How can a helical binder cover the greasy side chains of a β-sheet while satisfying the charges and backbone groups among them? That is the problem posed by a putative Gnk2-like domain-containing protein from Rosa chinensis, approached here with an 88-residue minibinder. All structures and binding effects below are computed, and none is measured.

Target sequence: MTMVSSTTVFFCSHILLLAVTQSLLQPSFSAYSCSNGKGNYTANSTYQTNLDTLLSTFVSTNGNGYGFYNSSYAKNSSNQVYATELCRGDFLEDACRSCLNDSSHKITEFCPNQKEALVFYDTCMLRYSN

Starting binder: NEIEEFEKEVDEFAEKVDSMTEEEILKESKKLMKKYFKIVKKSKLSKKVRIALYAQIAQKVLEKVKDEKSQKELYKLIFKQYLEIKKN

In silico complex, binder last:
């Protein structure tokens, strides 16, 4: 019992430290703009699927995590989506990749069901539209 | 106020974009963002409100720029201005 309790406390301390370091490394969000002028998409729509697919590619395919990148999905269709990102060149690749990962997951939380949105972080900016 | 009057300038730009070349669109877009940056910096509004207002106009202007080279130039300007507003 006591040896298990000591091991559990030590393990919990390491988990807490990892959680704190992850929070300190996370990009700092600053602002967003949700556009109502392009209308909304419905949950489980083709537009949502295309948007989620496109946003996932910024996380997985961005090489060094800097600079300016454009991407699109389902181009020339009624459900097309395009996205643009810009990351600061004075930051390390890991900081840029963290910013892109966080913003790609959170932009639809900030602007639920919007066909167009923009977010600014300290390290990067991300915009999508149709 | 100056911010509300500026929104009319953006709307006027948006109405005539279809009659402009990509070079003209970029030139006017940069001019608008530089003018708005000065207005926002001089305002007595809180930093949070200033950033939100800047993001709103940036979204409207970015929507009208379709050329990839023009987008790259405009995105770099906007991000630089955003960071300066946030810092001050």
């Amino acid at each position: 019992m006591t040896m298990v309790s000591s091991t559990t406390v030590f393990f919990c301390s390491h988990i807490l430290l990892l959680a704190v370091t992850q929070s300190l490394l996370q990009p700092s969000f600053s602002a967003y703009s949700c556009s109502n002028g392009k209308g909304n998409y419905t949950a489980n729509s083709t537009y949502q699927t295309n948007l989620d697919t496109l946003l996932s590619t910024f996380v997985s395919t961005n090489g060094n995590g800097y600079g300016f990148y454009n991407s699109s999905y389902a181009k020339n269709s009624s459900n097309q989506v395009y996205a643009t990102e810009l990351c600061r060149g004075d930051f390390l690749e890991d900081a840029c990749r963290s910013c892109l990962n966080d913003s790609s997951h959170k932009i639809t939380e900030f602007c639920p069901n919007q066909k167009e949105a923009l977010v600014f972080y300290d390290t990067c900016m991300l915009r999508y539209s149709n | 106020n100056e911010i509300e009057e500026f929104e009319k300038e953006v709307d006027e730009f948006a109405e005539k974009v279809d009659s402009m070349t990509e070079e003209e669109i970029l030139k006017e877009s940069k001019k608008l963002m530089k003018k708005y940056f000065k207005i926002v910096k001089k305002s007595k509004l809180s930093k949070k409100v200033r950033i939100a207002l800047y993001a709103q106009i940036a979204q409207k202007v970015l929507e009208k720029v379709k050329d990839e080279k023009s987008q790259k130039e405009l995105y770099k300007l906007i991000f630089k201005q955003y960071l300066e507003i946030k810092k001050n």

The binder lays helices 3 and 4 across the target's hydrophobic Phe68, Leu86, Leu118, Phe120 and Met125, near its charged Lys38, Arg88, Glu116, Asp122 and Arg127. Every mutation is in the binder, and each mutant is built on and compared with the running best, initially the starting design.

## Mutant 1

Is the binder worse after Gln59Lys and Lys66Asn than the running best is?

Result: Yes, it is predicted to bind far worse. Gln59, on helix 3, hydrogen-bonds to the target's Arg127 and Ser33 backbone. Lysine still packs nearby but makes neither bond, a likely cost. Loop position 66 has little target contact with either residue.

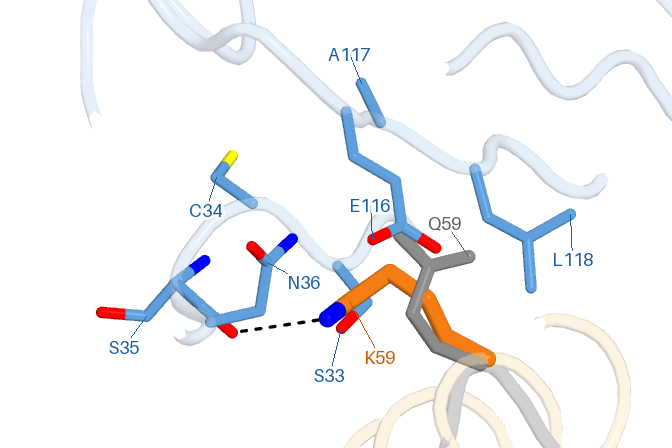
Gln59Lys near target Ser33 and Glu116, with the old side chain gray, the new one orange and target residues blue. Throughout, dashed lines are the polar contacts of just the one model drawn; the text counts only contacts that most of the models share.

## Mutant 2

If Ala58Val, Gln71Leu and Phe79Trp go in, does binding go down?

Result: Yes, predicted binding drops. Val58 packs against target Leu118, and on helix 4 Trp79 keeps phenylalanine's neighbours. Leu71, however, loses glutamine's hydrogen bond to target Asn70 and its contact with Phe68, which may outweigh the added packing.

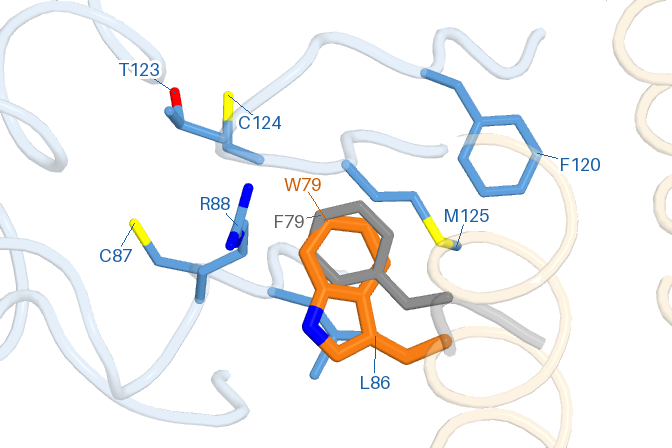
Phe79Trp among target Leu86, Arg88, Phe120 and Met125.

## Mutant 3

Does the Glu63Pro, Lys72Ile, Tyr75Ser mutant lose affinity?

Result: Yes, modelled affinity is lost. Pro63 gives up the salt bridge to target Lys38 and may strain helix 3. Ile72 still meets target Phe68, but little Ser75 only grazes the surface tyrosine covers: Phe68, Thr84 and Met125.

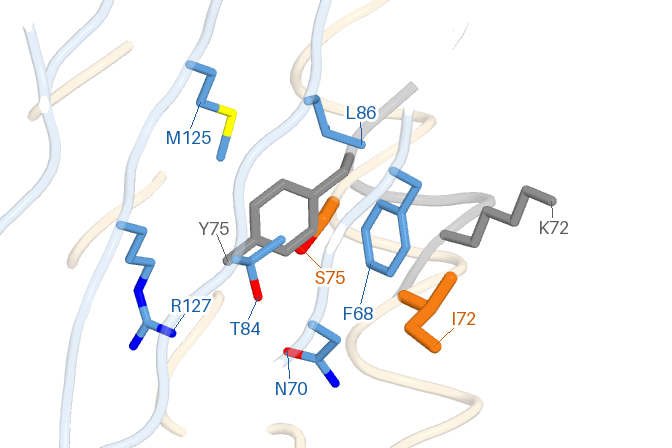
Tyr75Ser and Lys72Ile beside target Phe68, Thr84 and Met125.

## Mutant 4

What is the expected effect of Gln59Ser and Gln71Val?

Result: They are expected to diminish binding greatly. Ser59 hydrogen-bonds to target Glu116 but seems too short to reach glutamine's partners, Ser33 and Arg127. Val71 keeps contact with target Phe68 but cannot bond to Asn70.

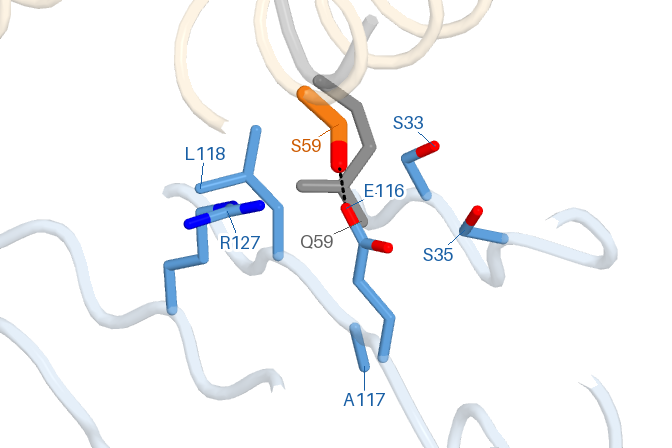
Gln59Ser near target Ser33, Glu116 and Arg127.

## Mutant 5

Would leaving out the Ile78Met, Tyr82Phe mutant mean missing a better binder?

Result: No, predicted binding is about the same. Met78 trades target Phe120 for Met125. Phe82 loses the hydrogen bond to target Ser30 yet still rests on Ser30 and Phe120, suggesting that the ring matters more than its hydroxyl.

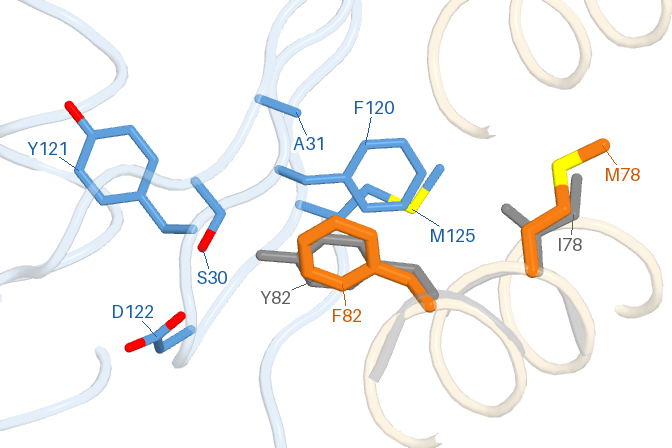
Tyr82Phe and Ile78Met near target Ser30, Phe120 and Met125.

## Mutant 6

How do Gln59Trp and Tyr75Arg affect the bound state?

Result: The modelled bound state is greatly destabilised, and no reliable arrangement emerges from which to read contacts. Tryptophan may be too bulky for glutamine's polar niche, and arginine may be repelled by target Arg127, which Tyr75 touches.

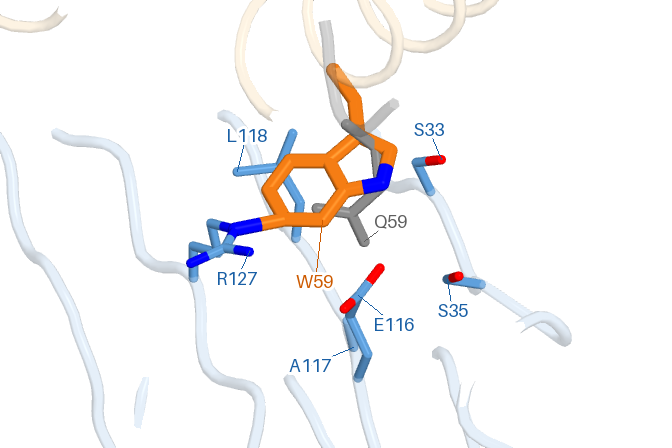
Gln59Trp with target Ser33, Glu116 and Arg127.

## Mutant 7

Do Glu63Lys, Lys72Arg and Leu83Glu make this a worse binder?

Result: Yes, it is predicted to bind worse. Lys63 swaps a salt bridge with target Lys38 for one with Glu116, Glu83 adds one with target Arg88, and Arg72 stays on target Phe68. These pairings look favourable, so the contacts do not readily explain the decline.

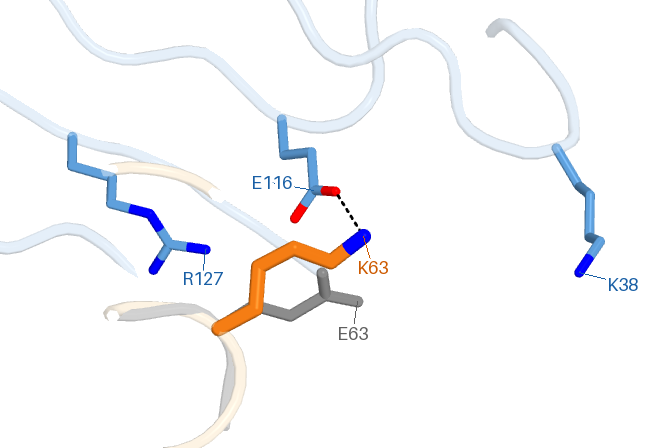
Glu63Lys among target Lys38, Glu116 and Arg127.

## Mutant 8

With Gln59Asn, Leu62Met and Tyr75Glu introduced, does binding fall?

Result: No, predicted binding holds steady. Asn59 retains the bond to the target's Ser33 backbone, and Met62, like leucine, lies against Arg127. Glu75 leaves target Phe68 but hydrogen-bonds to Thr84 and forms a salt bridge with Arg127, perhaps compensating for the missing ring.

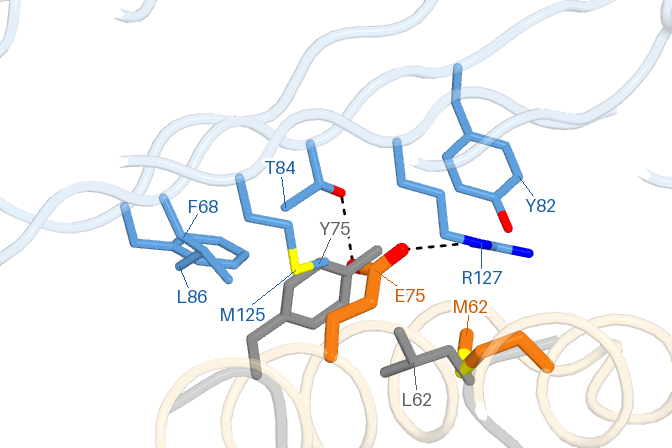
Tyr75Glu and Leu62Met near target Thr84, Met125 and Arg127.

## Mutant 9

Is affinity lost with Ile51Met, Gln59Ile and Glu63Lys?

Result: Yes, computed affinity falls. Position 51 only brushes target Ala31, before and after. Ile59 packs against target Ser33 and Leu118 but offers no side-chain hydrogen bonds, and Lys63 again abandons Lys38 for Glu116. Either lost polar link could be responsible.

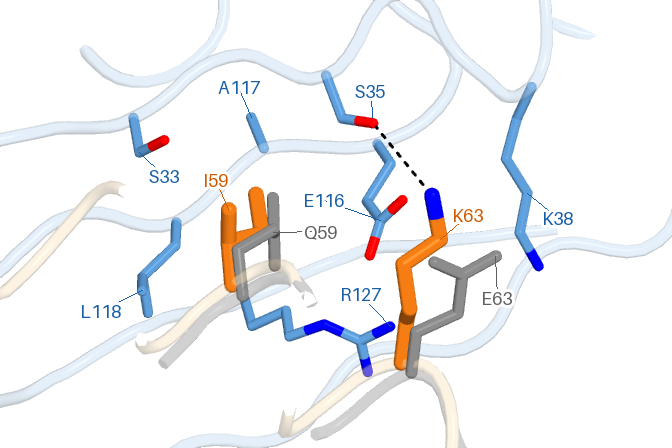
Gln59Ile and Glu63Lys near target Ser33, Lys38 and Glu116.

## Mutant 10

What should Phe79Val and Leu83Phe do to binding?

Result: They are expected to weaken it sharply. Phe79 fills a pocket formed by target Leu86, Arg88, Phe120 and residues 123 to 125. Valine reaches only Leu86 and Met125, probably leaving a gap. Phe83 merely retains leucine's contact with target Arg88.

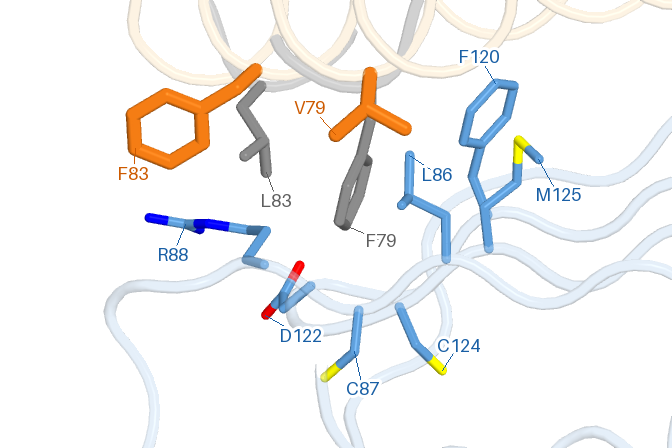
Phe79Val and Leu83Phe near target Leu86, Arg88 and Phe120.

## Mutant 11

Would skipping the Glu63Met, Gln71Leu, Leu83Ile mutant pass over a better binder?

Result: No, predicted binding declines steeply. Met63 touches target Glu116 but cannot pair with Lys38, Leu71 forfeits the bond to Asn70, and Ile83 slips off Arg88. With all three lost together, the cost cannot be apportioned.

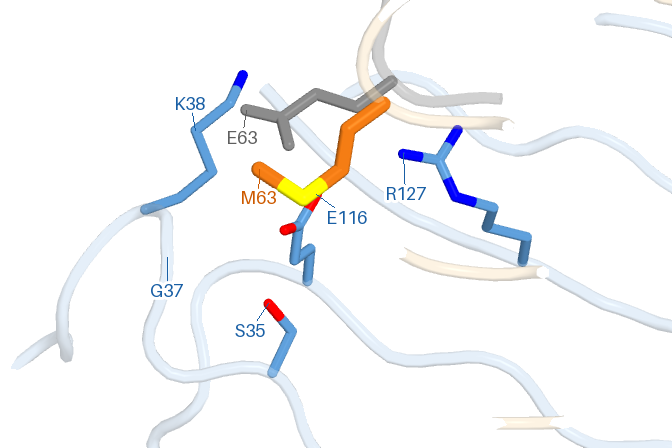
Glu63Met near target Lys38, Glu116 and Arg127.

## Mutant 12

What impact do Ala58Leu and Leu62Phe have on the bound state?

Result: It is strongly destabilised in the prediction. Leu58 reaches target Leu118 and Phe120, where alanine barely meets Leu118, and Phe62 stays against Arg127. The contacts show no clear cause, though the extra bulk might crowd helix 3 against the sheet.

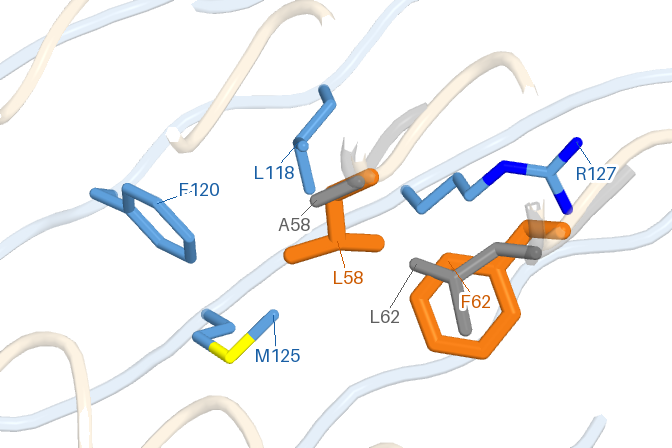
Leu62Phe and Ala58Leu beside target Leu118, Phe120 and Arg127.

## Mutant 13

Is the binder worse for carrying Ala55Ile and Leu62Arg?

Result: Yes, it is predicted to be far worse. Ile55 extends alanine's contact with target Phe120 to Ala31 and Ser33. Arg62 puts positive charge beside target Arg127, which loses its contacts with the binder's Gln59 and Tyr75. Repulsion is a plausible cause.

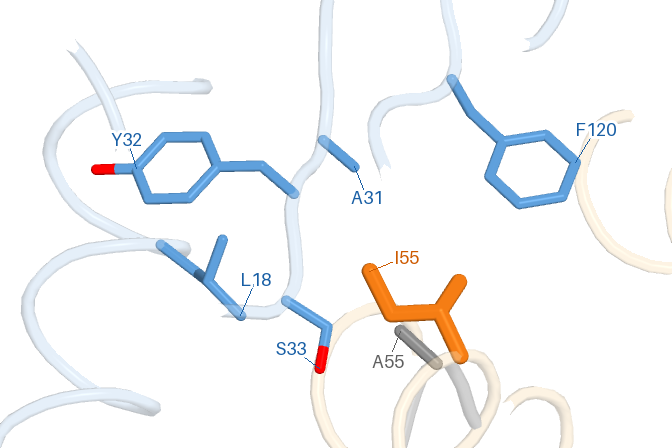
Ala55Ile near target Ala31, Ser33 and Phe120, with the old binder laid onto the new pose.

## Mutant 14

If Ala55Val, Phe79Tyr and Tyr82His are introduced, does binding go down?

Result: No, modelled binding stays about level. Val55 spreads onto target Ala31, Ser33 and Leu118, and His82 preserves tyrosine's bond to Ser30. Tyr79 occupies phenylalanine's pocket and adds hydrogen bonds to the target backbone at Asp122, Thr123 and Cys124. Why these additions bring no net gain is unclear.

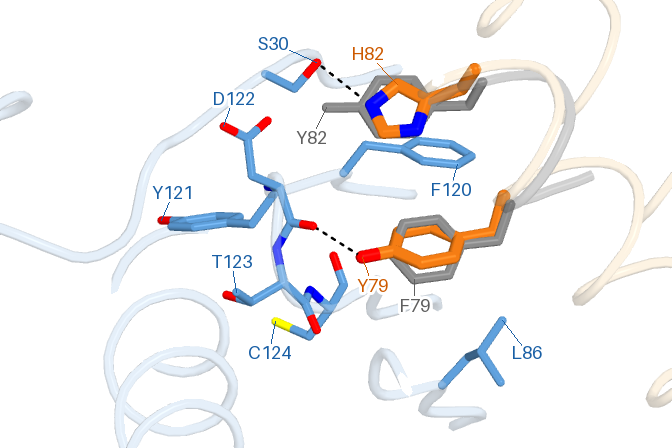
Phe79Tyr and Tyr82His near target Ser30, Phe120 and Asp122.

## Mutant 15

Does the Tyr75Met, Leu83Tyr mutant lose affinity?

Result: Yes, predicted affinity is lost. Tyr83 adds a hydrogen bond to target Arg88, but Met75, while picking up Leu86, lets go of Phe68 and Arg127. Unlike glutamate in mutant 8, it offers no polar compensation, which may explain the difference.

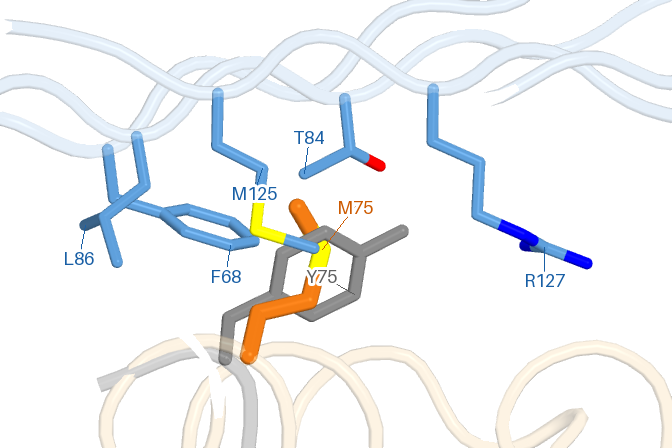
Tyr75Met among target Phe68, Leu86, Met125 and Arg127.

## Mutant 16

What effect is expected from Gln56Lys, Leu62Met and Phe79Tyr?

Result: They are expected to enhance binding, and this mutant becomes the running best. Position 56 still only skims target Ser33. Flexible Met62 adds target Leu118 and Met125 to its Arg127 contact. Tyr79 fills the pocket and bonds to the target backbone at Tyr121, Asp122 and Cys124. Both changes look helpful, but each also appears in a neutral mutant, and neither is tested alone.

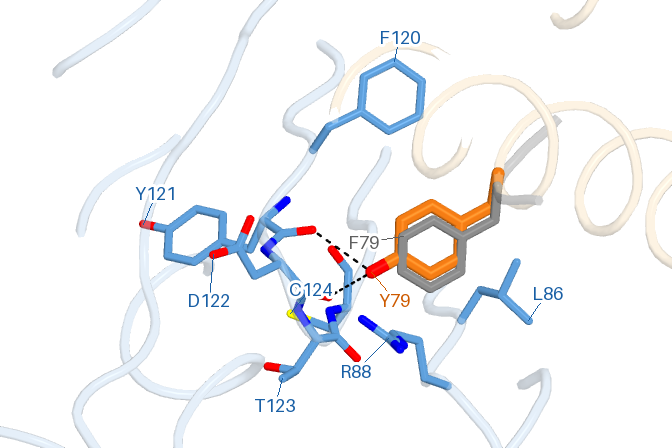
Phe79Tyr beside target Phe120, Tyr121, Asp122 and Cys124.

## Mutant 17

Would omitting the Gln59Leu, Glu68Tyr, Leu83Lys mutant mean missing a better binder?

Result: No, predicted binding is far poorer, with no dependable placement of the binder. In the running best, Gln59 bonds to the target backbone at Ser33 and Leu118, which leucine's side chain cannot do. Lys83 could repel target Arg88, while Tyr68 replaces a residue touching target Asn70. Any explanation remains tentative.

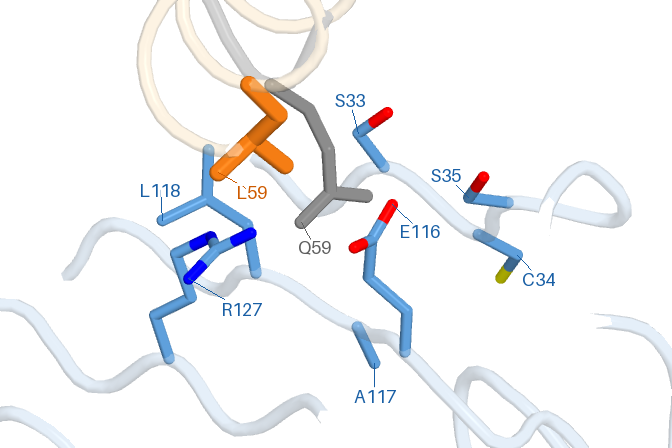
Gln59Leu near target Ser33 and Leu118, with the mutant laid onto the earlier design's pose.

## Mutant 18

How does the bound state respond to Ile51Leu and Glu63Asp?

Result: It is predicted to be stabilised, making this the new running best. Leu51, like isoleucine, hardly reaches target Ala31. The shorter Asp63 keeps the salt bridge to target Lys38 and adds one to Arg127, the likelier source of the gain, although it remains near negative Glu116. The binder's Gln59 gains a bond to the target's Ala117 backbone, while Tyr75 loses one to Arg127.

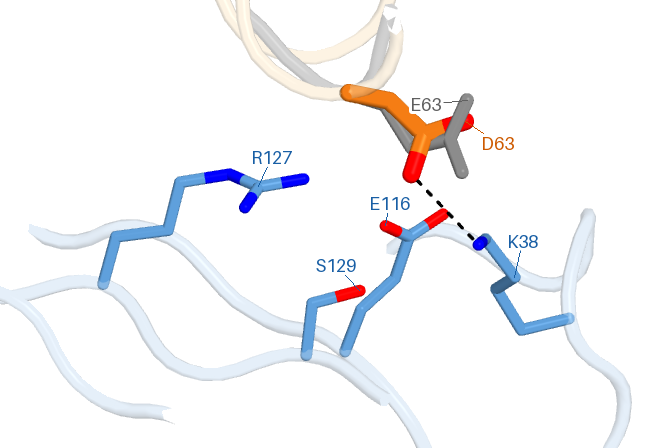
Glu63Asp among target Lys38, Glu116 and Arg127.

## Mutant 19

Is the binder worse after Gln59Asn and Lys76Glu?

Result: No, it is predicted to bind about the same. Asn59 gives up backbone bonds to target Ala117 and Leu118, but holds Ser33 and gains Arg127, so a shorter amide again seems adequate. Position 76 rests on target Leu86 with either charge.

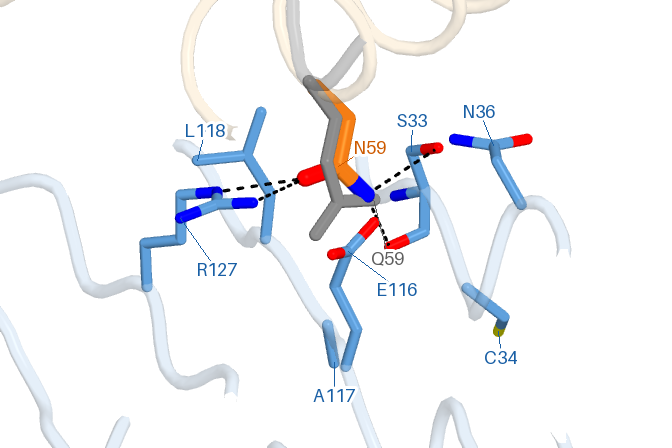
Gln59Asn near target Ser33, Leu118 and Arg127.

## What this target wants

The best design overall is mutant 18, which carries Ile51Leu, Gln56Lys, Leu62Met, Glu63Asp and Phe79Tyr. It is predicted to bind better than the start, with a confidently modelled interface.

Final binder: NEIEEFEKEVDEFAEKVDSMTEEEILKESKKLMKKYFKIVKKSKLSKKVRLALYAKIAQKVMDKVKDEKSQKELYKLIYKQYLEIKKN

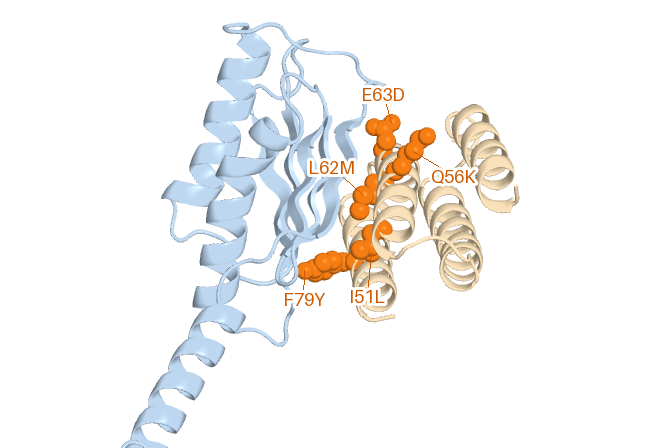
The whole final complex, with the target pale blue, the binder pale orange and side chains that differ from the start as orange spheres.

Because mutations always arrive together, preferences at single positions are inferences. On helix 3, the predictions favor an amide at 59, glutamine or asparagine, bonded to the target's Ser33 backbone. They favor methionine at 62 over target Leu118, Met125 and Arg127, and an acid at 63, best aspartate, bridging Lys38 and Arg127. Small residues suit 55 and 58.

On helix 4, they favor tyrosine at 79, filling the pocket by target Leu86 and Phe120 and bonding to the backbone around Asp122. Position 75 takes tyrosine or glutamate against target Arg127, and 82 accepts any of the rings tried against Phe120. Gln71 and Leu83 are best retained, since every mutant replacing them is predicted to bind worse.

The predictions disfavor positive charge near target Arg127, added bulk at 58, phenylalanine at 62, a small residue at 79, and hydrophobic replacements for the polar residues at 59, 63 and 71.